Designing a nanobody against a B30.2/SPRY domain

The target is a B30.2/SPRY domain-containing protein from Percomorphaceae, a group of fishes.

Target sequence: MKLLSPGLESLHCKLEGLSLSGCLITEEGCTSLASALSSNPSHLRVLDLSFNHPGDSGMTLLSAGLKDPRWRLDTLRVEPAGVRWLRPGLRKYSCQLTIDANTVNTKLQLSDNNRKVTHVEEVQSYPDHPDRFDYWNQLLCRNGLTGRCYWEVEWRGNVIISMSYGRIGRKGGSNNCLFGGNDQSWRLSCSDHGPLYILHNNRYTSISSSSSSSVSNRAAVYVDCPAGTLSFYRVSSDTLIHLHTFNTTFTEPLYPGFRVDFGSSVFLC

The site spans strands and loops. The strands present two tyrosines (Tyr197, Tyr204), two arginines (Arg187, Arg259), Asn158 and Ser206, while the loops supply Leu178, Pro195, Ile207 and Asp261.

The binder is a 115-residue nanobody, and its starting sequence is: QVQLVESGGGLVQAGGSLRLSCAASGFTLDSYVTYWYRQAPGKEREWVAAIFGGNGETEYADSVKGRFTISRDNAKNTVYLQMNSLKPEDTAVYYCYVDDSPSYWGQGTQVTVSA

Residues are numbered sequentially along each chain, not by an antibody scheme, and every swap is in the binder. Each trial is compared with the parent sequence, meaning the best design up to that point. None of these binders has been made or tested, so all structures and binding effects are predictions.

Trial 1. Q: How does E57K+S103L look for binding? A: Promising: predicted binding improves, and both swaps are carried forward. In CDR2, Lys57 keeps the hydrogen bond that Glu57 made to the target's Ser206 and now also rests against that residue. In CDR3, neither Ser103 nor Leu103 touches the target consistently. The long lysine may fit better here, but the effects of the swaps cannot be separated.

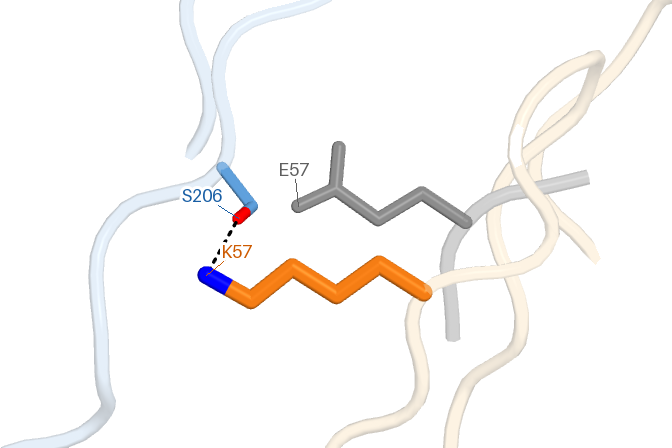
E57K beside the target's Ser206, with the old side chain in gray, the new one in orange and target residues in blue. Throughout, dashed lines are the polar contacts of just the one model drawn; the text goes by what most predictions agree on, which may be fewer bonds.

Trial 2. Q: Is V33I+K57E+S101V expected to increase affinity for the target? A: No; a decrease is expected, so the parent sequence stays. Ile33 in CDR1 meets the target's Tyr197 and Tyr204, as valine did. Glu57 keeps the hydrogen bond to Ser206 but gives up the packing, and CDR3 position 101 has no lasting contact either way. Hydrogen bonds also disappear between the binder's Ser31 backbone and the target's Tyr204, and between the binder's Tyr97 and the target's Asp261. Any of the swaps could be responsible.

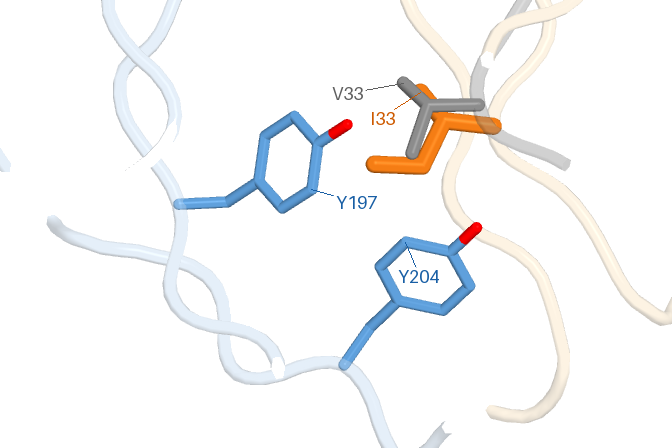
V33I beside the target's Tyr197 and Tyr204.

Trial 3. Q: I need a binder at least as good as the parent sequence. Does the V33L variant clear that bar? A: No, it is predicted to fall short. Leu33 lies against the same target tyrosines as Val33. The binder's Glu59 gains a hydrogen bond to Ser206, but Ser31 loses its backbone bond to Tyr204. Leucine's larger, branched shape may nudge CDR1 out of position.

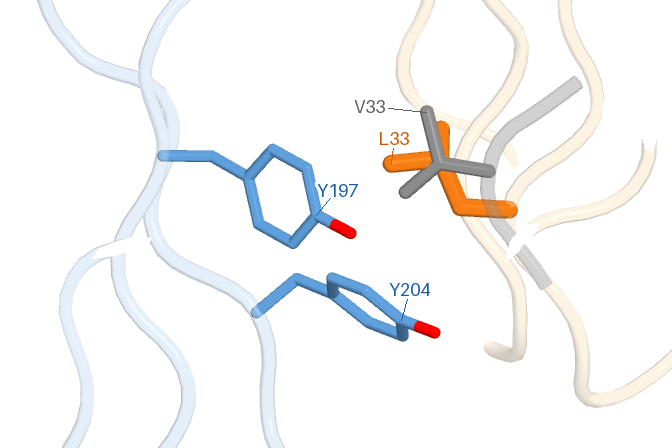
V33L with the target's Tyr197 and Tyr204.

Trial 4. Q: Is the Y97E+D99N variant a stronger or weaker binder than the parent sequence? A: Much weaker, by prediction. In the parent's CDR3, Tyr97 leans on the target's Asn158 and hydrogen-bonds to Asp261. Asp99 forms salt bridges with Arg187 and Arg259 and hydrogen-bonds to Tyr197, although it sits near the like-charged Asp261. The variant cannot be placed reliably on the target, so its contacts are unknown. Losing both an aromatic ring and a charge partner for the arginines is a plausible cause.

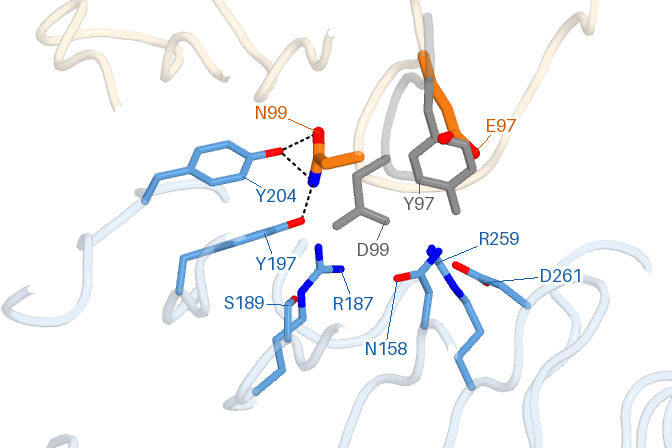
Y97E+D99N among target residues including Asn158, Arg187, Arg259 and Asp261.

Trial 5. Q: Is Y35P+D99Y likely to make the binder stickier toward the target? A: No, the prediction is less sticky. Tyr35 in CDR1 rests on the target's Pro195, a contact that Pro35 does not maintain. Tyr99 still touches Tyr197 but lacks aspartate's salt bridges and hydrogen bond, and the binder's Tyr97 lets go of Asp261. Both the lost packing and the lost charge pairing may contribute.

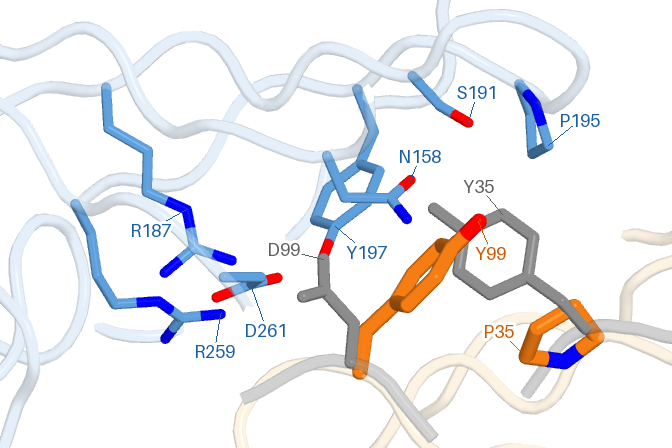
Y35P+D99Y near the target's Pro195, Tyr197, Arg187 and Arg259.

Trial 6. Q: What does Y97N+D99Q do to affinity for the target? A: It lowers predicted affinity sharply. As in trial 4, no dependable binding pose emerges. Amides can form hydrogen bonds, but they offer neither Tyr97's ring nor Asp99's charge, which suggests that polarity alone is not enough for this CDR3 pair.

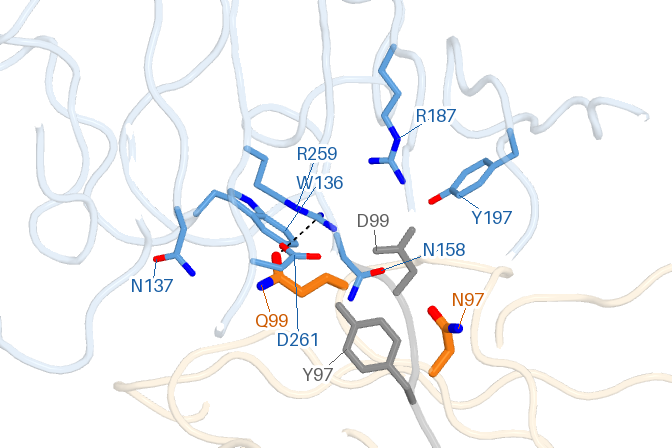
Y97N+D99Q near the target's Asn158, Arg187, Arg259 and Asp261.

Trial 7. Q: How does Y32Q+D100N look for binding? A: Poor; modelled binding deteriorates. CDR1 position 32 only grazes the target's Tyr204 with either side chain. Asp100 in CDR3 touches Leu178 and forms salt bridges with Arg187 and Arg259. Asn100 keeps the leucine contact and hydrogen-bonds to both arginines and Tyr204, while the binder's Tyr104 picks up the target's Phe262. Neutral hydrogen bonds may be a poor trade for charge pairing, though Y32Q could also matter.

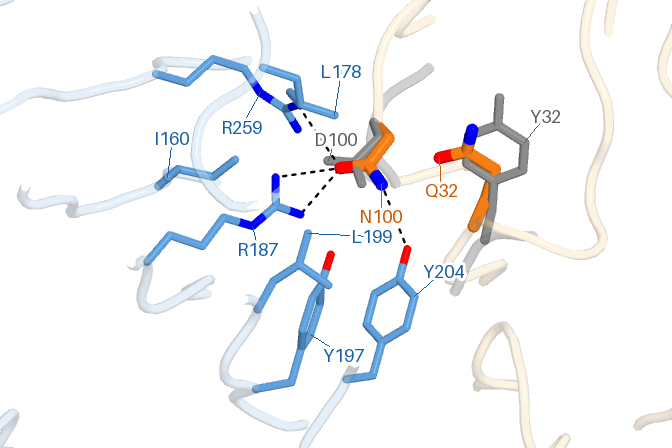
Y32Q+D100N with the target's Leu178, Arg187, Tyr204 and Arg259.

Trial 8. Q: Is D99M+D100Q expected to increase affinity? A: No; a decrease is expected. Both aspartates' salt bridges vanish. Met99 instead lies against the target's Asn158 and Ser189, with a backbone hydrogen bond to Arg259, and Gln100 leaves Leu178 to hydrogen-bond with Asn175. The binder's Tyr35 gains a bond to the Pro195 backbone, and its Pro102 reaches Trp136. These new contacts apparently do not make up for the missing charges.

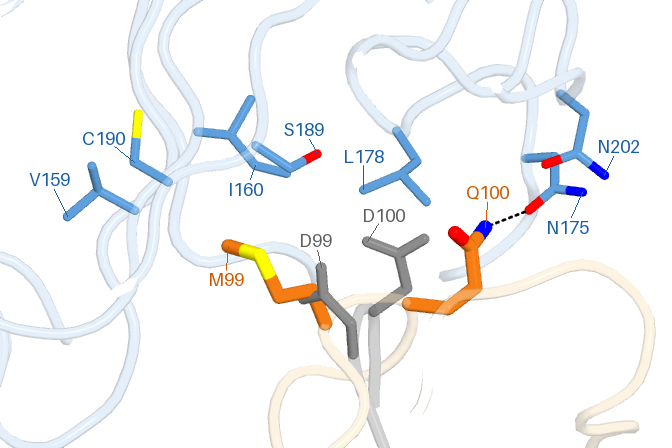
D99M+D100Q among target residues including Asn175, Leu178 and Ser189.

Trial 9. Q: Does the F52H variant at least match the parent sequence? A: No, it is predicted to fall far short. Phe52 in CDR2 sits against the target's Tyr197, Tyr204 and Ser206, whereas His52 reaches only the tyrosines. The smaller, more polar ring probably covers this aromatic patch less well, although the contact change is modest for so large a drop.

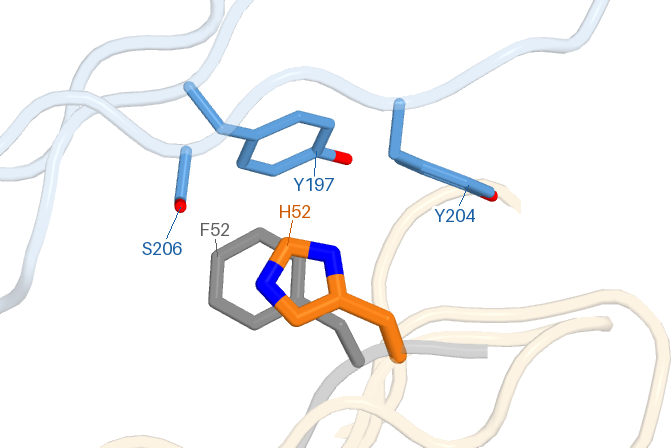
F52H beside the target's Tyr197, Tyr204 and Ser206.

Trial 10. Q: Is the D100E variant a stronger or weaker binder than the parent sequence? A: It is computed to be much weaker. Glu100 keeps aspartate's contact with the target's Leu178 and its salt bridges to Arg187 and Arg259, so the contacts do not explain the loss. Perhaps the extra methylene group strains the fit.

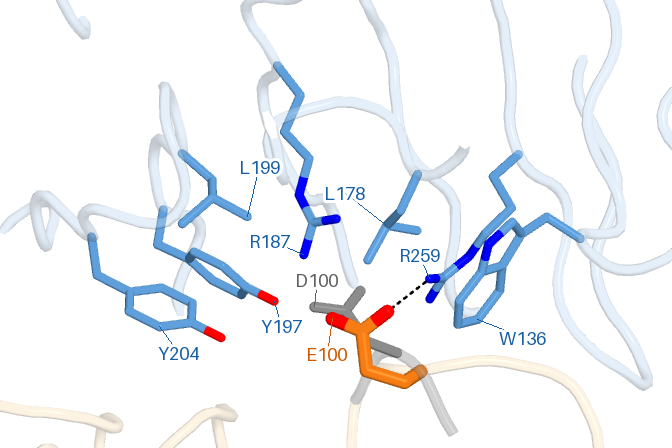
D100E with the target's Leu178, Arg187 and Arg259.

Trial 11. Q: Is G53P likely to make the binder stickier? A: Yes, it is predicted to be stickier, and Pro53 joins the parent sequence. Gly53 in CDR2 hardly reaches the target's Tyr204, while proline settles against it. Proline rings pair well with aromatic side chains, and the swap may also stiffen the loop in a useful shape.

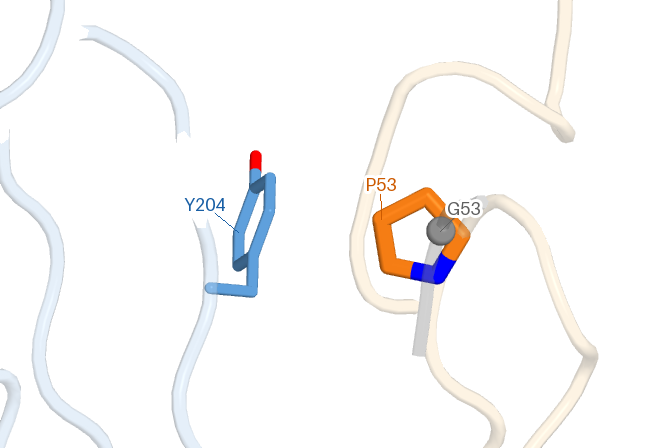
G53P next to the target's Tyr204.

Trial 12. Q: What does V33M+F52Y+E59Q do to affinity? A: It raises predicted affinity, and all three swaps are kept. Met33 contacts the target's Tyr197 and Tyr204, as valine did. Tyr52 retains the contacts with Tyr197 and Ser206, but not the one Phe52 makes with Pro195 in this parent. In CDR2, Gln59 stays against Pro195 like Glu59 and adds a hydrogen bond to the Ile207 backbone. That bond may help, but no swap is tested alone.

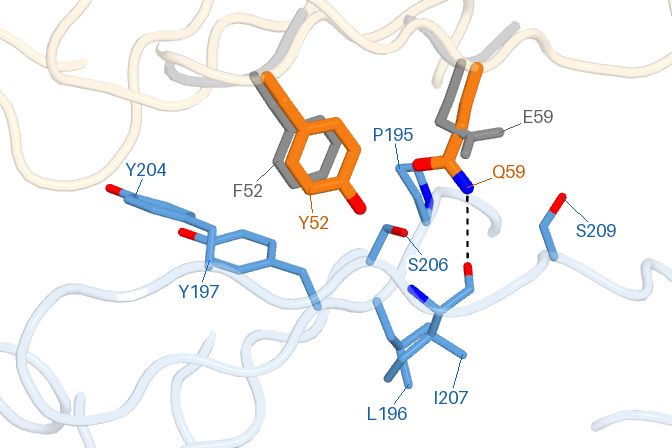
F52Y+E59Q near the target's Pro195, Tyr197, Ser206 and Ile207.

Trial 13. Q: How does M33V+Q59E look for binding? A: Poor; predicted binding deteriorates, and the parent sequence stays. Val33 still meets both target tyrosines, and the binder's Ser31 regains its backbone bond to Tyr204. Glu59 touches Pro195 but loses the Ile207 bond. Since Tyr52 remains, Met33, Gln59 or both appear to contribute to the parent's advantage.

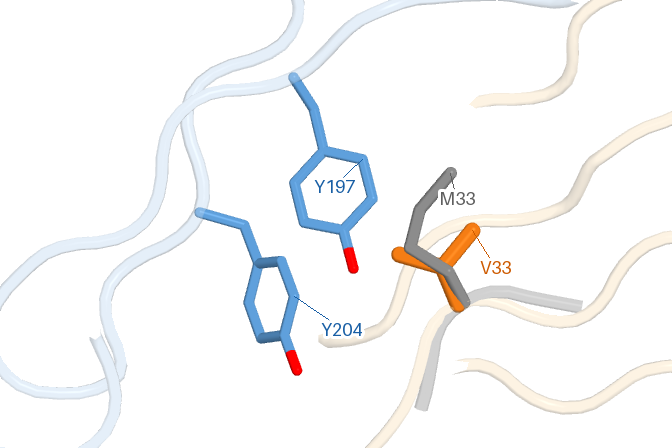
M33V beside the target's Tyr197 and Tyr204.

Trial 14. Q: Is Q59Y expected to increase affinity? A: No; a large decrease is expected. Tyr59 keeps the contact with the target's Pro195 but drops the hydrogen bond to Ile207. The binder's Lys57 stops packing against Ser206, while Tyr52 gains a bond to the Leu196 backbone. The bulky ring may disturb how CDR2 sits.

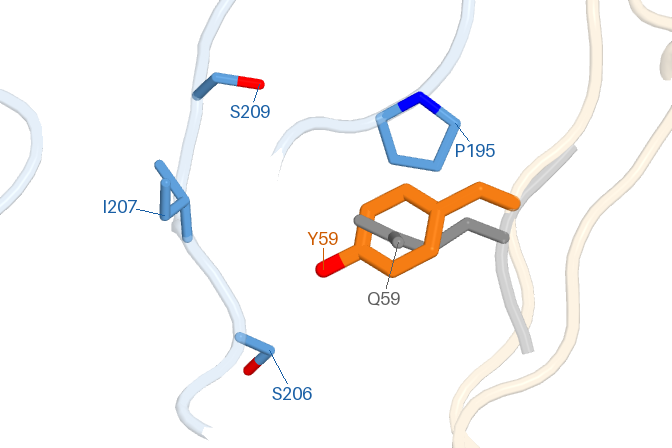
Q59Y with the target's Pro195, Ser206 and Ile207.

Trial 15. Q: Is the D100W variant at least as good as the parent sequence? A: No, the prediction puts it far below. Trp100 loses aspartate's contact with the target's Leu178 and its salt bridges to Arg187 and Arg259, and merely brushes Tyr135. A large, uncharged ring seems ill suited to this spot.

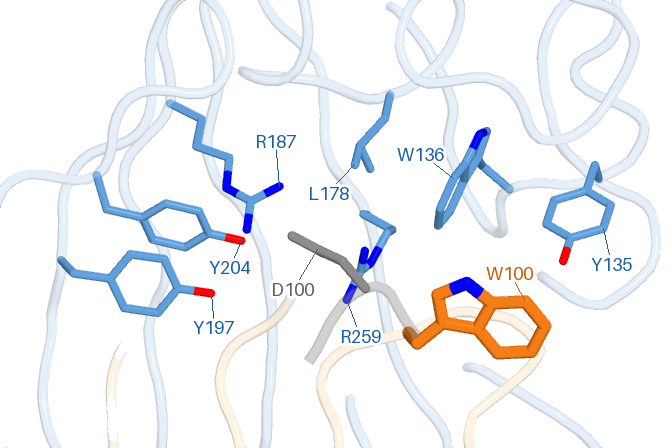
D100W near the target's Tyr135, Leu178, Arg187 and Arg259.

The best design comes from trial 12 and carries V33M+F52Y+G53P+E57K+E59Q+S103L. It is predicted to bind far better than the starting design, with a confidently modelled interface.

Final sequence: QVQLVESGGGLVQAGGSLRLSCAASGFTLDSYMTYWYRQAPGKEREWVAAIYPGNGKTQYADSVKGRFTISRDNAKNTVYLQMNSLKPEDTAVYYCYVDDSPLYWGQGTQVTVSA

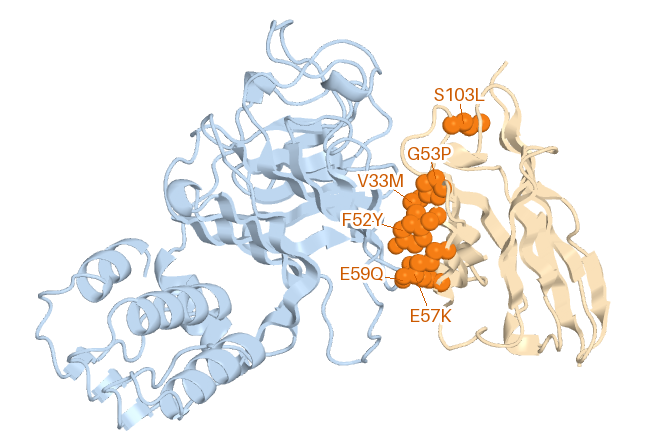
The whole final complex, with the target in pale blue, the binder in pale orange and side chains that differ from the start as orange spheres.

At the target's Arg187 and Arg259, the predictions favor aspartates at binder positions 99 and 100, with Tyr97 alongside to meet Asn158 and Asp261. Every variant that replaces either aspartate fares worse, even glutamate at 100, so length appears to matter there as well as charge.

Over the target's Tyr197 and Tyr204, they favor close packing from a six-membered aromatic ring at 52, proline at 53 and, less certainly, methionine at 33. Along the stretch from His193 to Pro195, the best design keeps Trp47, with Tyr35 against the proline. Near Ser206 and Ile207, it uses long, flexible hydrogen-bonding side chains, Lys57 and Gln59, though both arrived with other swaps.

The predictions argue against leucine at 33, histidine at 52, tyrosine at 59, glutamate or tryptophan at 100, and replacing Tyr97 and Asp99 together.